Side-chain changes in a minibinder against a Lactobacillus metallo-endopeptidase

The target was an ImmA/IrrE family metallo-endopeptidase from Lactobacillus, possibly one domain of it. Its site was largely helical, combining nonpolar residues such as Ile10, Leu24, Leu31, Ile50 and Leu120 with the charged Arg26, Asp27 and Asp54.

Target sequence: MRDIISYDSIFEVKPESRKDLRALARDVRLLLGINPCQLYIDITRVLEKISELDPNFSFEIVDNDELEYDVQAQTDIVKDKILIKESVYMGAIRNVGRDRMTIAHELLHLILHQPSSLTLYRRNGEIPIYKNPEWQAECFAGELLMPYERIKNMSESEIVDKCKVSQIAAHYQLTHI

The 63-residue binder had three helices, the second making most of the contacts.

Starting binder sequence: DKKKKEKKEEREEFLKFFRDYLKHNPSFLSVLAILAILSAIFRKDGNDDLFDEFLKEFLKKFR

Modelled complex:
Amino acid sequence: MRDIISYDSIFEVKPESRKDLRALARDVRLLLGINPCQLYIDITRVLEKISELDPNFSFEIVDNDELEYDVQAQTDIVKDKILIKESVYMGAIRNVGRDRMTIAHELLHLILHQPSSLTLYRRNGEIPIYKNPEWQAECFAGELLMPYERIKNMSESEIVDKCKVSQIAAHYQLTHI
Amino acid sequence: DKKKKEKKEEREEFLKFFRDYLKHNPSFLSVLAILAILSAIFRKDGNDDLFDEFLKEFLKKFR
């Protein structure tokens, strides 16, 4: 009888470094069918594609007053659902960098912080404790929209123009590579 | 050596696990989450070629 793979070895490995999240963002691009030569990501089309591929996932555009004023979007990892303020969704369509980063940020919560997906490898059914989950989401969003190998030799203004991100986001990415 | 053979056998066990998992028609997000975990495991260990095999199986399933 073949032994079951140990959860202990799987549970102890999680993406906590920028290098790990960089690799994840590259893999997510590939898994979503984004051409390796393509730099720009239409992040709202990514949400639509995930909805087409996963019948259990949905996203909902809500009136701005349906979320707390300081909450731009929210991931319900139990229901596989993202709620997005209308202003944020429309801003992302119009290539407003802050709004595009907000949506990319919530995608990481859906991928890594989803309890049902992590239970396959958790010890004793416990959910892994991520030391800095919001930092992970913010780092992933930057790596997804500004892929290191493509942007490392670009100026900040080139990154803003080609990746459709804010100047602050481009500066942060270049100073933390 | 014996350690190299054992690592090869472990790689084949993970591939068999992933193929068996995909046969049960898991949801796209569930597979994406599993791949994120496998990426963290195998890319740290320099097993990029094994992870590329996982990606190939994924793309066959969700093409």

All structures and effects on binding were computed predictions, not measurements. Each variant was built from, and compared with, the best design so far, termed the incumbent.

1. In the presence of p.Phe58Leu, predicted binding appeared enhanced. Both side chains lay against target Leu31 from the third helix, while neighbouring binder contacts rearranged around target Asp27 and Leu31. The smaller residue may have let the helices settle more comfortably. The change was retained.

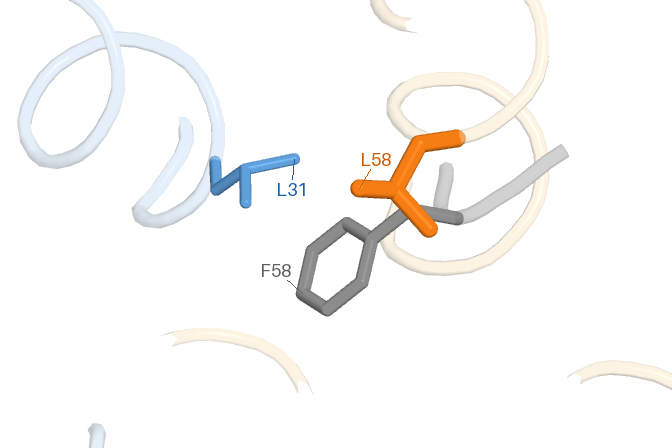
Binder p.Phe58Leu beside target Leu31, with the old side chain gray, the new one orange and target residues blue. Throughout, dashed lines are the polar contacts of just the one model drawn; the description keeps to bonds found in a majority of the models.

2. Together, p.Phe18Val, p.Phe28Lys and p.Phe51Lys greatly weakened the predicted interaction. Binder Phe18 had touched target Tyr121, Phe51 had grazed target Asp27, and Phe28 had lain among target Leu31, Leu32, Ile50, Leu53 and Asp54. The variant could not be placed reliably. Putting a charge in the mostly nonpolar surroundings of Phe28 was a plausible cause, though not an isolated one.

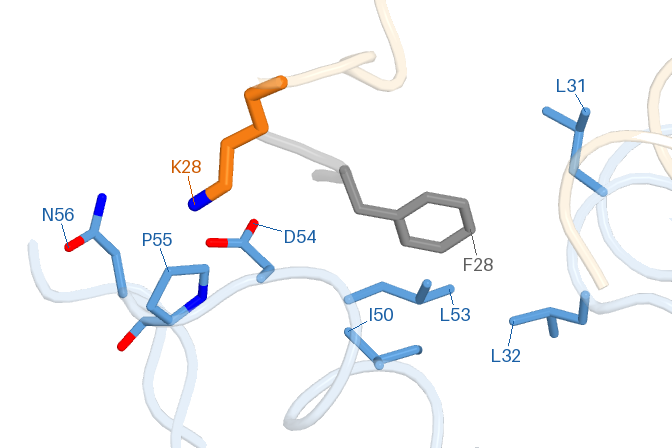
Binder p.Phe28Lys, superposed on the earlier pose, among target Leu31, Leu32, Ile50, Leu53 and Asp54.

3. For p.Leu59Ile, predicted affinity improved on the incumbent. In the third helix, leucine had reached target Leu30, whereas isoleucine met both Leu30 and Leu31. Its different branching seemed to suit this nonpolar pair, although binder Leu29 lost target Ile50. The change was carried forward.

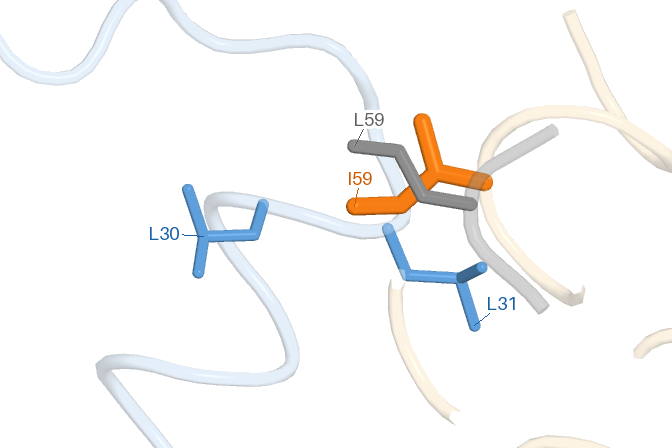
Binder p.Leu59Ile with target Leu30 and Leu31.

4. Where p.Phe28Tyr, p.Ser30Asp and p.Ala33Tyr were made in the second helix, modelled affinity slipped. Binder Tyr28 kept the phenylalanine's contacts, and position 30 had no stable partner in either form. Binder Tyr33 met target Leu112 and Gln114, whereas alanine had touched Ser117. The binder shifted, losing contacts with target Tyr7, Val13 and Pro15, perhaps to accommodate the bulkier residue at 33.

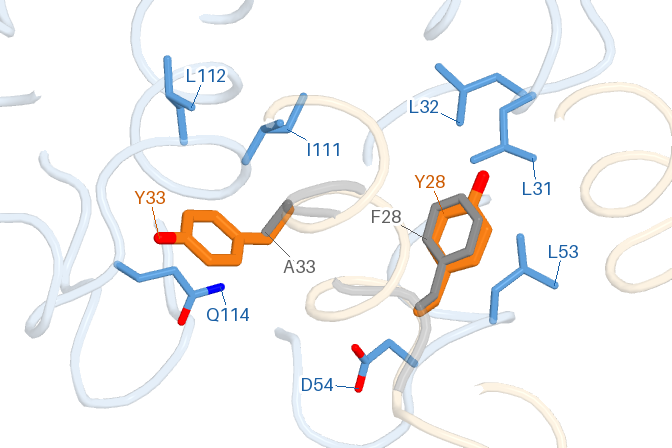
Binder p.Phe28Tyr and p.Ala33Tyr near target Leu31, Asp54, Leu112 and Gln114.

5. The computed effect of p.Leu55Lys was strongly unfavorable for binding. This third-helix leucine had rested on target Asp27 and Leu30. Lysine formed a salt bridge to Asp27 but left Leu30 and brought its positive charge close to target Arg26, while binder Arg43 lost its own bridge to Asp27. Repulsion and competition for one acidic partner probably outweighed the new pairing.

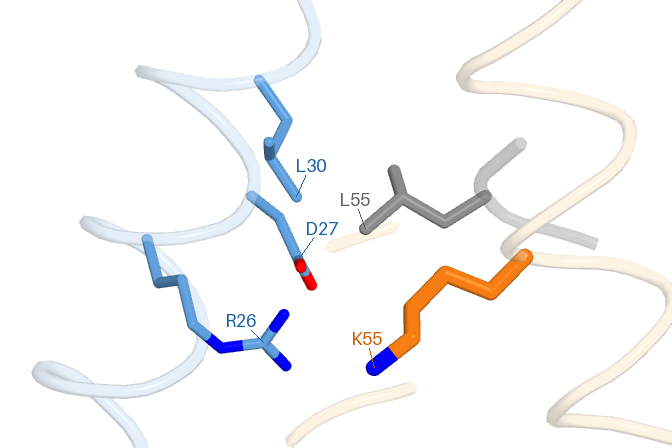
Binder p.Leu55Lys with target Arg26, Asp27 and Leu30.

6. For p.Ile37Met, p.Ser39Tyr and p.Ile59Trp, the predicted verdict on binding was unfavorable. Binder Met37 added target Ile129 to its Leu120 contact, and Tyr39 kept the serine's hydrogen bond to target Asp27 while reaching Asp20 and Ala23. Binder Trp59 held target Leu30 but lost Leu31. The pose moved, sacrificing a contact with target Pro15 and the bridge from binder Arg43, which suggested that the added bulk fitted poorly overall.

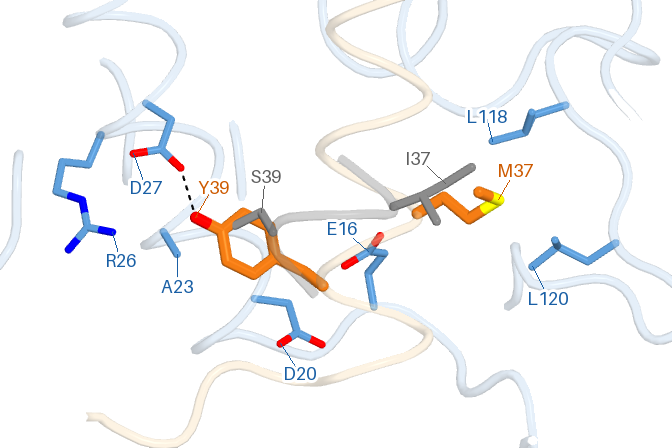
Binder p.Ile37Met and p.Ser39Tyr near target Asp20, Ala23, Asp27 and Leu120.

7. With p.Phe28Tyr, p.Ile37Val and p.Phe62Ile, predicted binding appeared diminished. Binder Tyr28 hydrogen-bonded to the backbone of target Leu31 but gave up the phenylalanine's contacts with Asp54. Binder position 37 traded target Leu120 for Ile10, and Ile62 settled on target Leu31, which Phe62 had only brushed. Both Tyr28 variants had now fared worse, but neither tested that change alone.

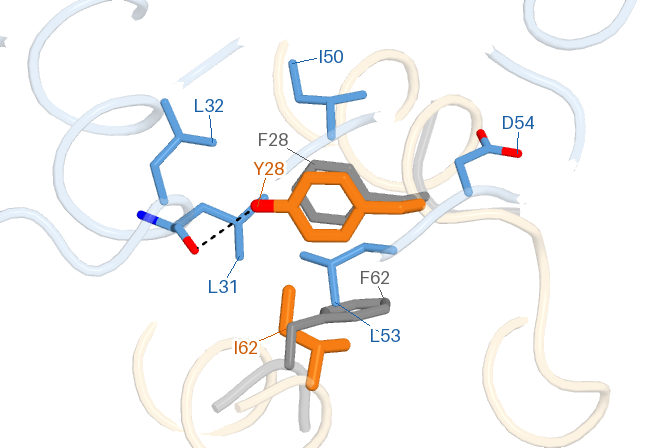
Binder p.Phe28Tyr and p.Phe62Ile with target Leu31, Leu32, Ile50, Leu53 and Asp54.

8. Together, p.Phe51Met, p.Leu55Glu and p.Leu58Ser strengthened the predicted interaction. Binder Glu55 kept the leucine's packing on target Asp27 and Leu30 and added a salt bridge to Arg26, despite the like charge of Asp27. Binder Ser58 touched target Leu31 more fully than Leu58 then did, and Met51 lost the phenylalanine's marginal contact with target Asp27. The pose shifted, bringing binder Phe14 and Phe17 onto target Ile5 and Tyr7, respectively. The gain could not be apportioned, and all three changes entered the incumbent.

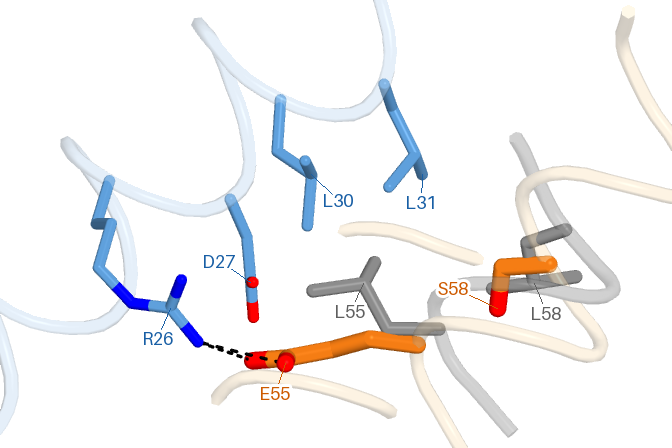
Binder p.Leu55Glu and p.Leu58Ser with target Arg26, Asp27, Leu30 and Leu31.

9. With p.Glu9Lys, p.Leu35Asn and p.Arg43Asn, predicted affinity declined from that of the incumbent. Binder position 9 stayed clear of the target. Binder Asn43 removed the arginine's like-charge approach to target Arg26 but only skimmed Lys19 and Ala23. Binder Asn35 gave up the leucine's packing on target Leu31 and scarcely reached Asp27, a loss of nonpolar contact that may have outweighed any electrostatic relief.

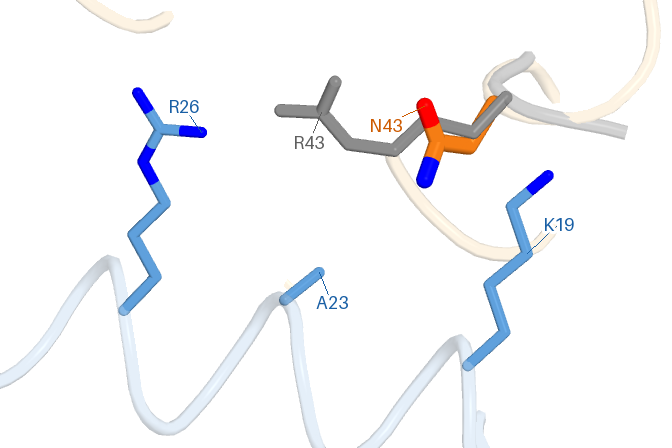
Binder p.Arg43Asn with target Lys19, Ala23 and Arg26.

10. Where p.Leu35Thr was made, modelled affinity fell sharply. Threonine still touched target Leu31, but the pose changed and binder Leu32 lost target Leu24, Asp27 and Val28, despite some gains elsewhere. Considered alongside the asparagine variant, this suggested that a full-sized nonpolar residue at 35 helped seat the second helix.

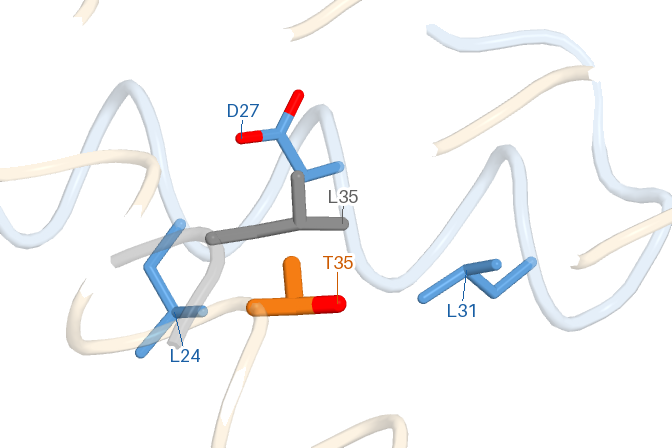
Binder p.Leu35Thr with target Leu24, Asp27 and Leu31.

11. The computed effect of p.Ser27Lys was about neutral for binding. In the loop before the second helix, serine had only just reached target Asp54, whereas lysine met Asn56 and formed a salt bridge to Asp80. Binder Glu55 meanwhile lost its bridge to target Arg26, so the two effects may have cancelled. The incumbent stood.

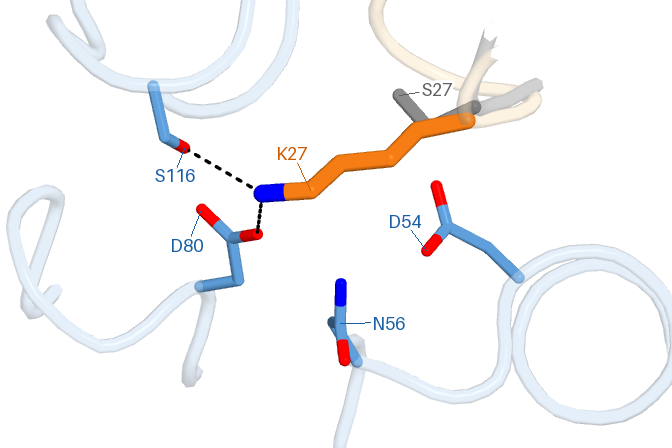
Binder p.Ser27Lys near target Asp54, Asn56 and Asp80.

12. For p.Tyr21Lys, the predicted verdict on binding was unfavorable. The first-helix tyrosine had covered target Leu120, while lysine found no lasting partner. Binder Ile34 also lost target Phe11. A broad aromatic ring probably suited this nonpolar surface better than a flexible, charged chain.

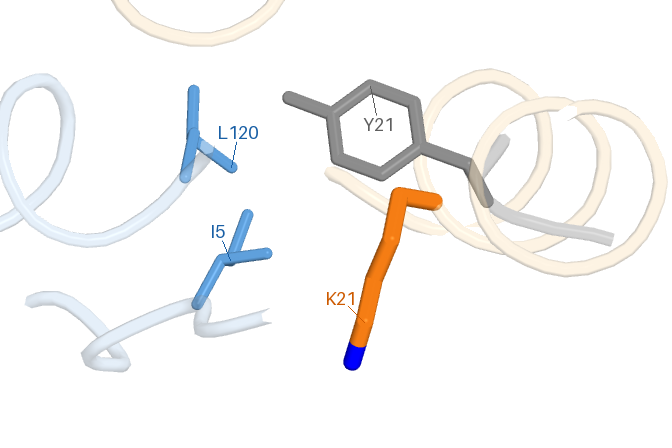
Binder p.Tyr21Lys with target Ile5 and Leu120.

13. In the presence of p.Lys2Leu, p.Glu10Gln and p.Ile37Gln, predicted binding appeared diminished. Binder positions 2 and 10 had little or no contact before or after. Binder Ile37, however, had nestled against target Ile10, Phe11 and Tyr121, whereas glutamine merely grazed Lys14, and binder Ala40 lost target Pro15. The polar residue at 37 was the likeliest cause, though it was not tested separately.

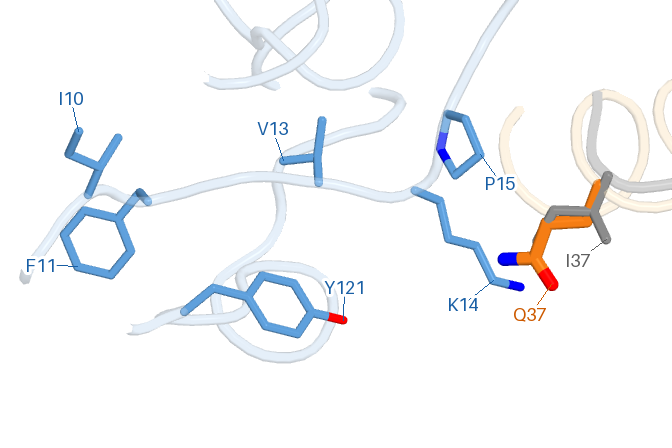
Binder p.Ile37Gln near target Ile10, Phe11, Lys14 and Tyr121.

14. The change p.Leu29Met left the predicted interaction essentially as it was. Methionine retained target Ile50 and Phe57 and the backbone hydrogen bond to Asp54, exchanging packing on Asp54 for Leu110. This pocket apparently accepted either nonpolar chain, and the incumbent kept leucine.

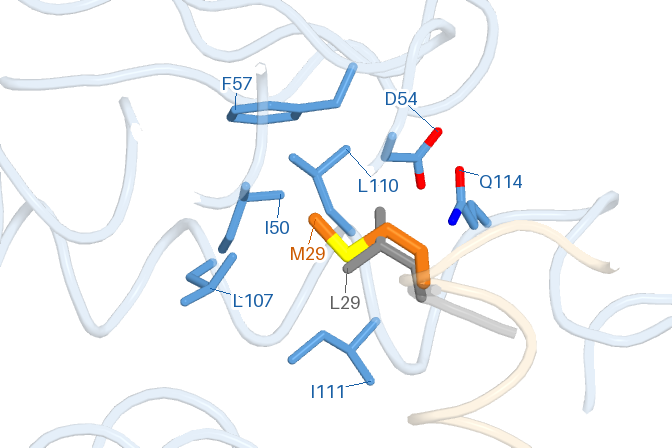
Binder p.Leu29Met with target Ile50, Asp54, Phe57 and Leu110.

15. With p.Glu55Gln, predicted affinity showed no clear departure from the incumbent. Glutamine lost the salt bridge to target Arg26, but replaced the like-charge approach to Asp27 with a hydrogen bond and still touched Leu30. A negative charge therefore seemed dispensable here. The change was not adopted.

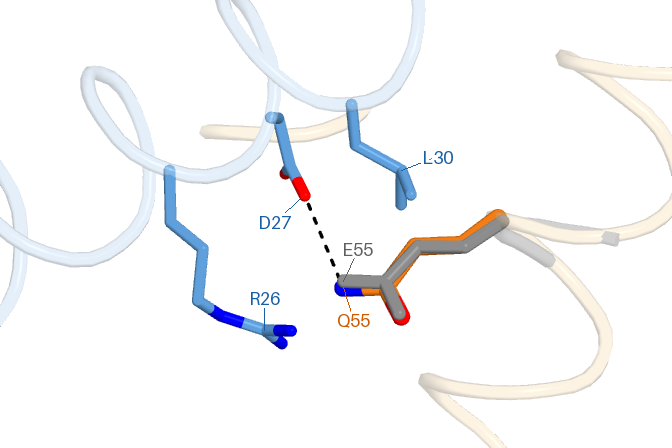
Binder p.Glu55Gln with target Arg26, Asp27 and Leu30.

16. Where p.Glu10Leu was made, modelled affinity was roughly preserved. Both first-helix side chains made only glancing contact with target Ile5, so this position was probably too peripheral for added hydrophobicity to matter. Glutamate remained.

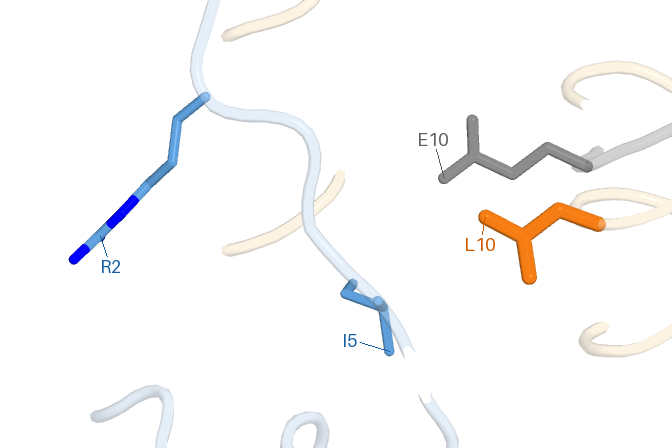
Binder p.Glu10Leu with target Arg2 and Ile5.

17. The computed effect of p.Glu55Leu was unfavorable for binding. Leucine packed against target Asp27, Leu30 and Leu31 but lost the bridge to Arg26. The binder shifted, losing contacts with target Tyr7, Ile10 and Ile50. This reversion supported a contribution from Glu55 in variant 8 and, given the glutamine result, implied a preference for a polar group without positive charge.

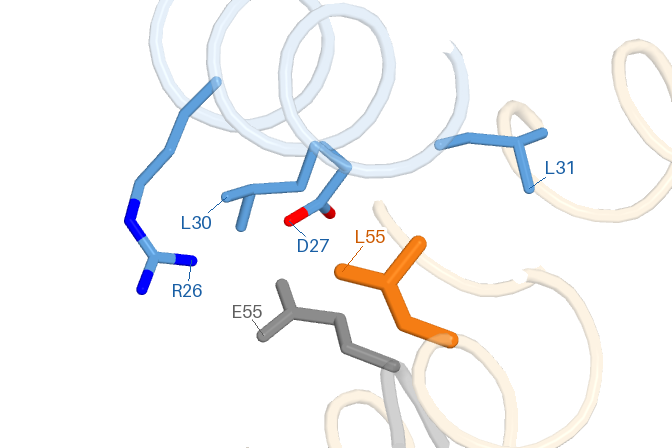
Binder p.Glu55Leu with target Arg26, Asp27, Leu30 and Leu31.

The best design overall was variant 8, which differed from the start by p.Phe51Met, p.Leu55Glu, p.Phe58Ser and p.Leu59Ile, all in the third helix. Its predicted binding was far better than that of the starting design, and its interface was modelled with confidence.

Final binder sequence: DKKKKEKKEEREEFLKFFRDYLKHNPSFLSVLAILAILSAIFRKDGNDDLMDEFEKESIKKFR

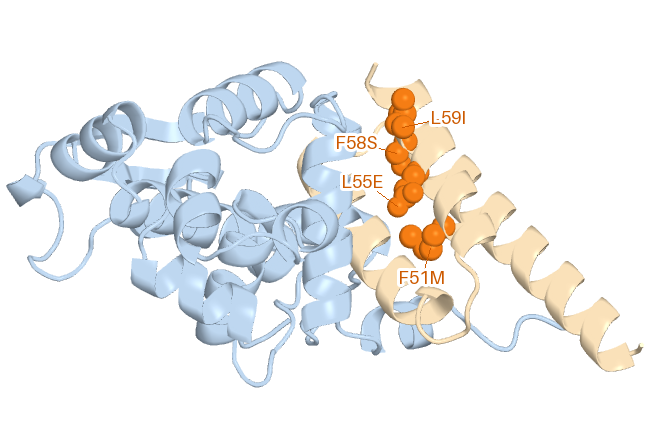
The final complex, with the target pale blue, the binder pale orange and side chains differing from the start as orange spheres.

The predictions favored a binder with a largely nonpolar second helix. Its Phe28 and Leu or Met29 occupied the region around target Ile50, Leu32 and Leu35 lay along target Leu24 to Leu31, and Ile37 met target Ile10, Phe11 and Tyr121. The preferences at 28 and 37 rested only on combined changes, as did the case against added bulk at 33, 39 and 59. Binder Tyr21 was preferred over lysine against target Leu120.

In the third helix, the predictions favored Ile59 near target Leu30, a residue smaller than phenylalanine at 58, and glutamate or glutamine at 55, facing target Arg26 and Asp27. They argued against lysine or leucine at 55 and small polar residues at 35, and gave no reason to add charge at 27 or hydrophobicity at 10.